# Mutating a minibinder against a PadR regulator

The binder covered a surface where helices met strands and a loop, presenting aromatic rings, hydrophobic side chains and both kinds of charge. This surface belonged to the target, a PadR family transcriptional regulator from Sphingobacteriaceae. All structures and binding outcomes here were predicted, not measured.

Target sequence: MEELLKNWQVQINKGFYPYIILKSLISRKQYGYSLIVSINDQMGLNVSEGTIYPILIRLNEIGLINSEWVERKSGIPRKYYELSENGMKTIEHMEFLIEGYVKQMKQIS

Starting 86-residue minibinder: GEEAEIERYAERLRRYIEANPDMDPAEFRSAVSDYADYAAFQLTGLKVHAPEYYLGLLPSDGERVLEVTRRRLRAALAEKRRKAAQ

The binder's second helix supplied most of the interface, lying against target Y33, W69, I76, P77 and R78. Each mutant was made from the best design so far, called the parent, and compared with it.

## 1. L13A and D24W

Together, L13A and D24W were expected to weaken the complex greatly. Binder loop residue D24 had hydrogen-bonded to target Y33, which tryptophan only grazed. In helix 1, alanine gave up L13's faint contact with target I76. The lost hydrogen bond was a plausible cause, though shrinking the leucine may also have mattered.

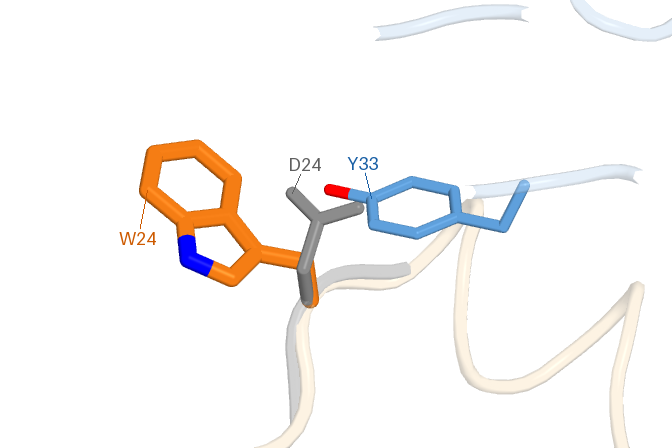
D24W beside target Y33, with the old binder overlaid on the new pose (old side chain gray, new orange, target residues blue). Here and below, any dashes link polar atoms that lie close in one sampled model; a bond that most other predictions lack is treated as absent in the text.

## 2. Y35K

The modelled interface after Y35K was far less stable. In helix 2, Y35 had rested on target I76 and P77; with lysine, the binder could not be placed reliably. A flexible, charged side chain probably suited this hydrophobic patch poorly.

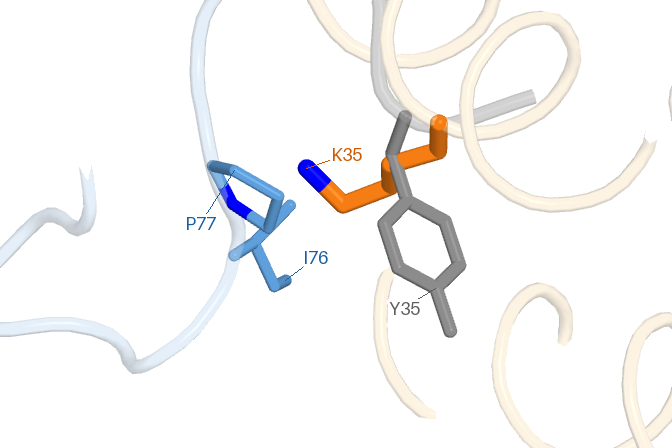
Y35K with target I76 and P77.

## 3. D24L and D37S

The predicted binding call for D24L with D37S was a loss. Leucine, like tryptophan, gave up the hydrogen bond to target Y33. Serine preserved helix 2's contact with target W69, and binder R29 gained a salt bridge to target E49. Suspicion again fell on losing D24, although neither mutation was tested alone.

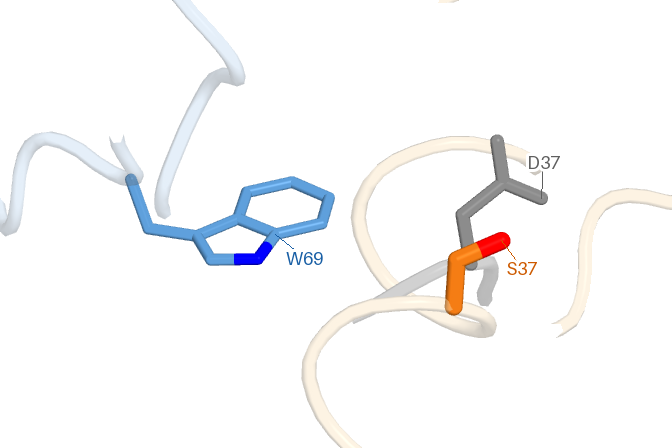
D37S with target W69.

## 4. P51R

Relative to the parent, P51R made the predicted interaction stronger. Proline in helix 3 had scarcely reached target E49, whereas arginine lay against both E49 and Y53. Binder R29 also gained a salt bridge to target E49, while binder H49 left target Y53. Better packing from position 51 plausibly explained the gain. This mutant became the parent.

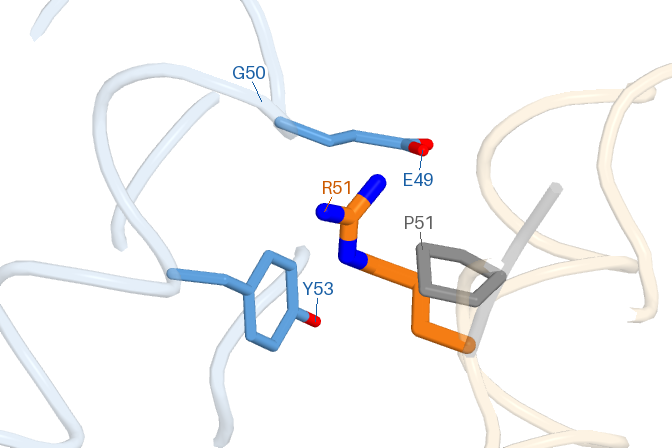
P51R with target E49, G50 and Y53.

## 5. Y16M and D34E

I'd call Y16M with D34E a predicted loser for binding. Methionine in helix 1 still touched target I76. In helix 2, glutamate kept the salt bridge to target R78, reached W69 and hydrogen-bonded to Y53 and the K79 backbone, while binder A31 lost contact with R78. The contacts did not readily explain the decline.

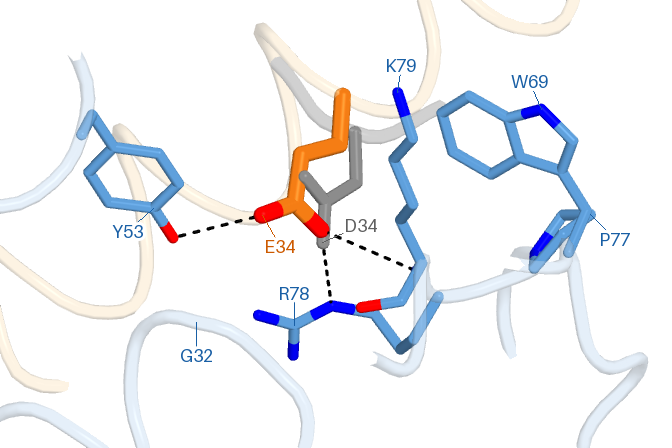
D34E among target Y53, W69, R78 and K79.

## 6. D37G and F41L

D37G with F41L was expected to weaken the complex. Both sat in helix 2 near target W69. Glycine lost most of D37's contact with that ring, while leucine, like F41, only brushed it. Glycine may also have loosened the helix by making its backbone more flexible.

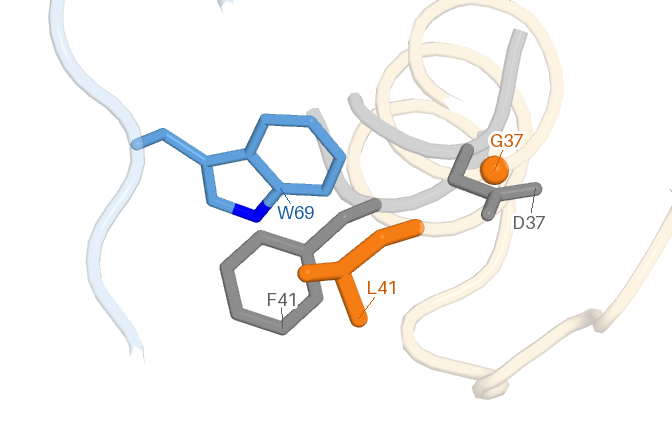
D37G and F41L beside target W69.

## 7. E27D and S30D

The modelled interface after E27D and S30D was more stable. In helix 2, D27 kept glutamate's contact with target Y33 and added a salt bridge to R78. S30 had hydrogen-bonded to target Y53 and R78; D30 kept the Y53 bond, formed its own salt bridge to R78 and nestled against G32 and Y33.

Together with binder D34, the new aspartates surrounded the target arginine with negative charge, a likely source of the gain. Both were carried forward, their separate contributions unknown.

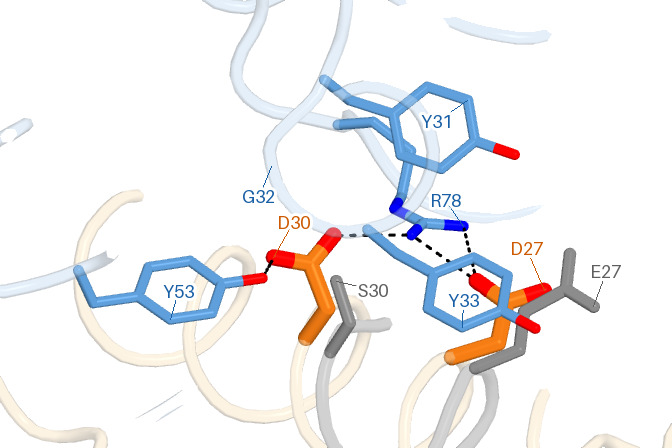
E27D and S30D with target G32, Y33, Y53 and R78.

## 8. Y35F

The computed binding call for Y35F was essentially no change. Phenylalanine covered target I76 and P77 as tyrosine had, suggesting that the hydroxyl was dispensable. Binder R12 lost its salt bridge to target E71 and its packing against I76 and P77, at no evident net cost. The parent was retained.

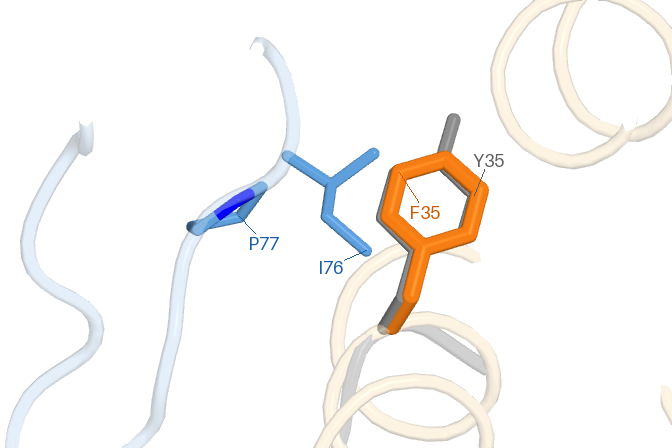
Y35F against target I76 and P77.

## 9. R51E and L55I

Relative to the parent, R51E with L55I made the predicted interaction weaker. Glutamate still touched target Y53 but brought a negative charge close to target E49, so repulsion was a reasonable explanation. Binder loop position 55 only skimmed E49 with either side chain.

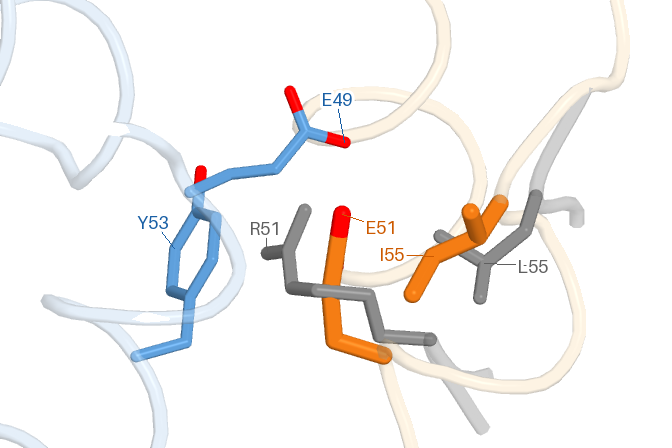
R51E and L55I near target E49 and Y53.

## 10. D24F and D27W

I'd call D24F with D27W a heavy loser for predicted binding. The two binder aspartates had provided a hydrogen bond to target Y33 and a salt bridge to R78, respectively. The mutant had no trustworthy bound arrangement, so its contacts were unknown. Bulky rings probably could not stand in for those short, polar links.

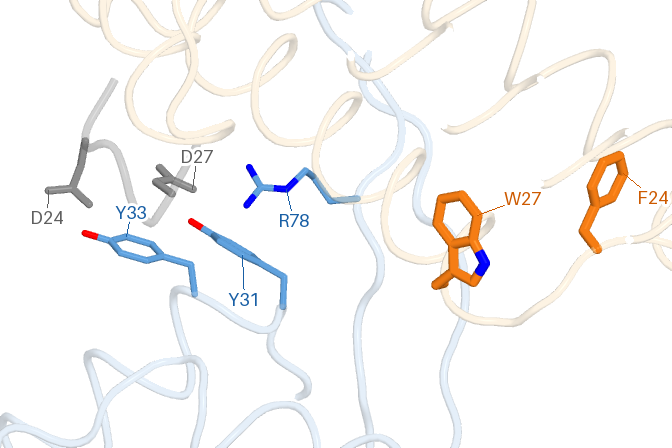
D24F and D27W overlaid on the parent's pose, with target Y31, Y33 and R78.

## 11. R12E and D27E

R12E with D27E was expected to weaken the complex. In helix 1, R12 had paired with target E71, hydrogen-bonded to the G75 backbone and leaned on I76 and P77; glutamate merely grazed I76. Restoring binder E27 kept the contact with target Y33 but removed a salt bridge to R78. Either mutation could have been responsible.

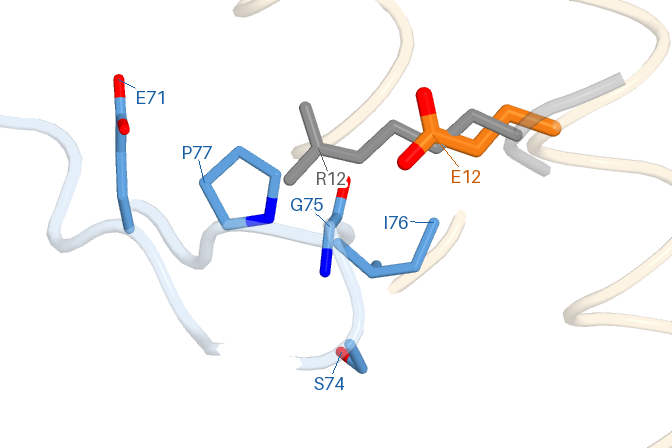
R12E with target E71, G75, I76 and P77.

## 12. L55F

The modelled interface after L55F was about as stable as before. Leucine had hardly touched target E49, and phenylalanine found no lasting contact, suggesting that this loop position contributed little. The mutation was not kept.

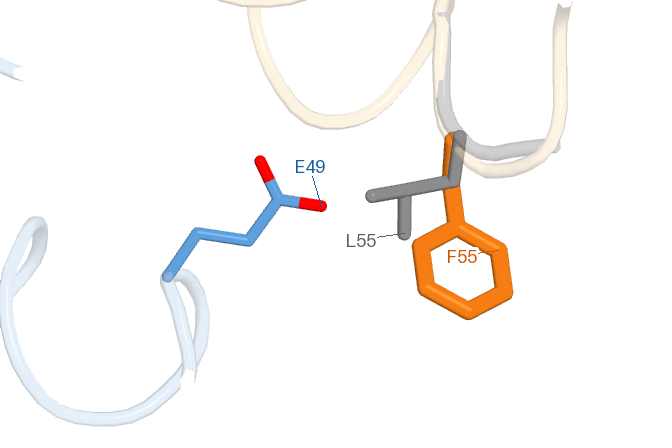
L55F near target E49.

## 13. A26Y and Y35M

The predicted binding call for A26Y with Y35M was a large loss. Both helix 2 positions kept their target partners: Y33 for position 26, and I76 and P77 for position 35. Binder R12 lost its packing against those last two, and binder Y16 shifted from target G75 to S74. These changes hardly explained so large a drop; crowding at 26 or losing the ring at 35 might have.

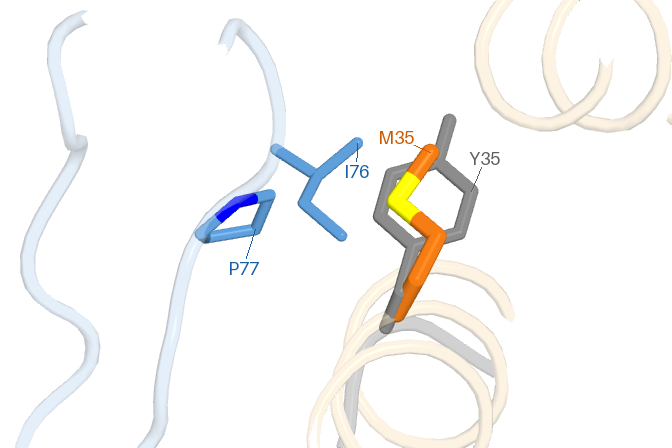
Y35M with target I76 and P77.

## 14. Y35F and V68L

Relative to the parent, Y35F with V68L left the predicted interaction about as strong. Phenylalanine again preserved the packing against target I76 and P77, and binder R12 shed the same contacts as with Y35F alone. Position 68, in helix 4, had no persistent target contact before or after. Neither mutation was kept.

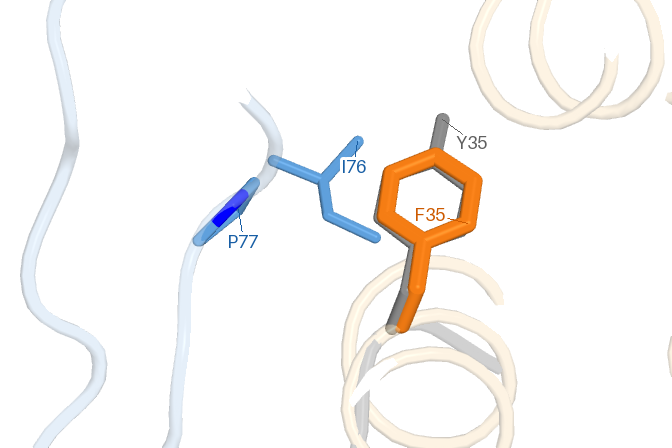
Y35F beside target I76 and P77.

## 15. P21R and R51V

I'd call P21R with R51V a predicted winner for binding. Valine rested on target Y53 as arginine had, suggesting that position 51 did not need a positive charge. Binder loop position 21 made no steady contact either way.

Elsewhere, binder D34 gained packing against target R78, and binder D37 and H49 engaged target K79, while binder R12 lost its salt bridge and packing. This resettling may have helped, but neither mutation could be credited alone. The mutant became the parent.

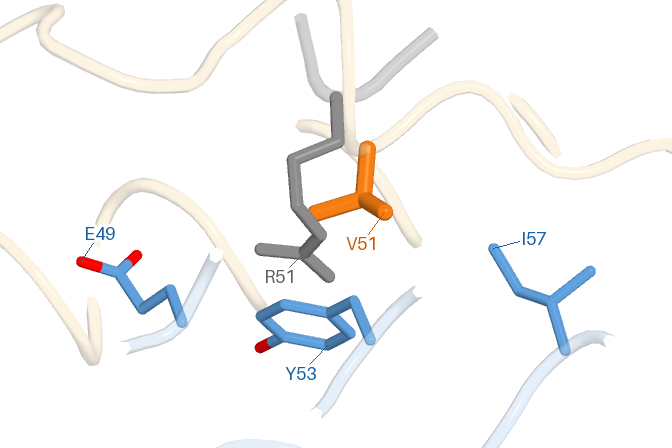
R51V with target E49, Y53 and I57.

## 16. F41M

F41M was expected to leave the complex's strength roughly unchanged. In this parent, F41 lay against target W69, and methionine, also hydrophobic, did likewise. Binder R12 regained its salt bridge to target E71, while binder H49 lost its hydrogen bond to target K79. The parent was retained.

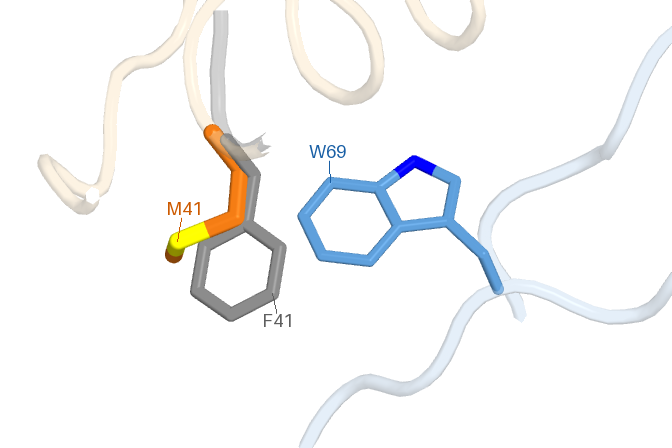
F41M against target W69.

## What this target wanted from a binder

The best design was mutant 15, carrying P21R, E27D, S30D and P51V relative to the start. It was predicted to bind far better than the starting design, with a confidently modelled interface.

Final sequence: GEEAEIERYAERLRRYIEANRDMDPADFRDAVSDYADYAAFQLTGLKVHAVEYYLGLLPSDGERVLEVTRRRLRAALAEKRRKAAQ

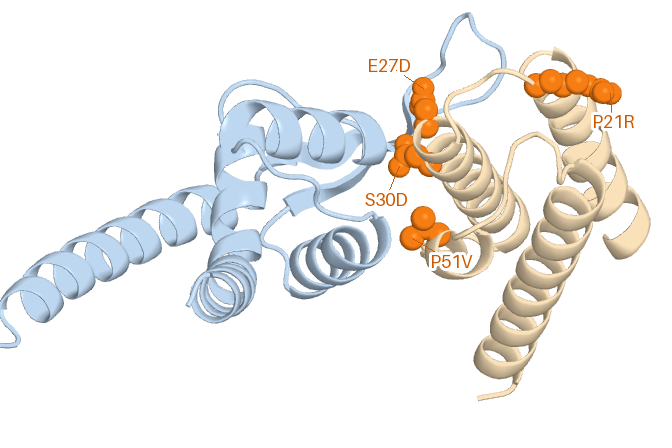
The final complex, with the target pale blue, the binder pale orange and side chains that differ from the start as orange spheres.

The predictions favored short acidic side chains at binder positions 27, 30 and 34 around target R78, and a hydrogen-bonding aspartate at 24 beside target Y33. They also favored an aromatic ring at 35, either tyrosine or phenylalanine, over target I76 and P77, and a nonacidic side chain at 51 that packed against target Y53. Binder D37, Y38 and a hydrophobic residue at 41 covered target W69, while binder R12 held the target's G75 backbone.

The clearest thing to avoid was lysine at binder position 35. With less certainty, because these came in paired mutations, the predictions also disfavored large hydrophobic residues at 24 or 27, glycine at 37, and glutamate at 12, 34 or 51.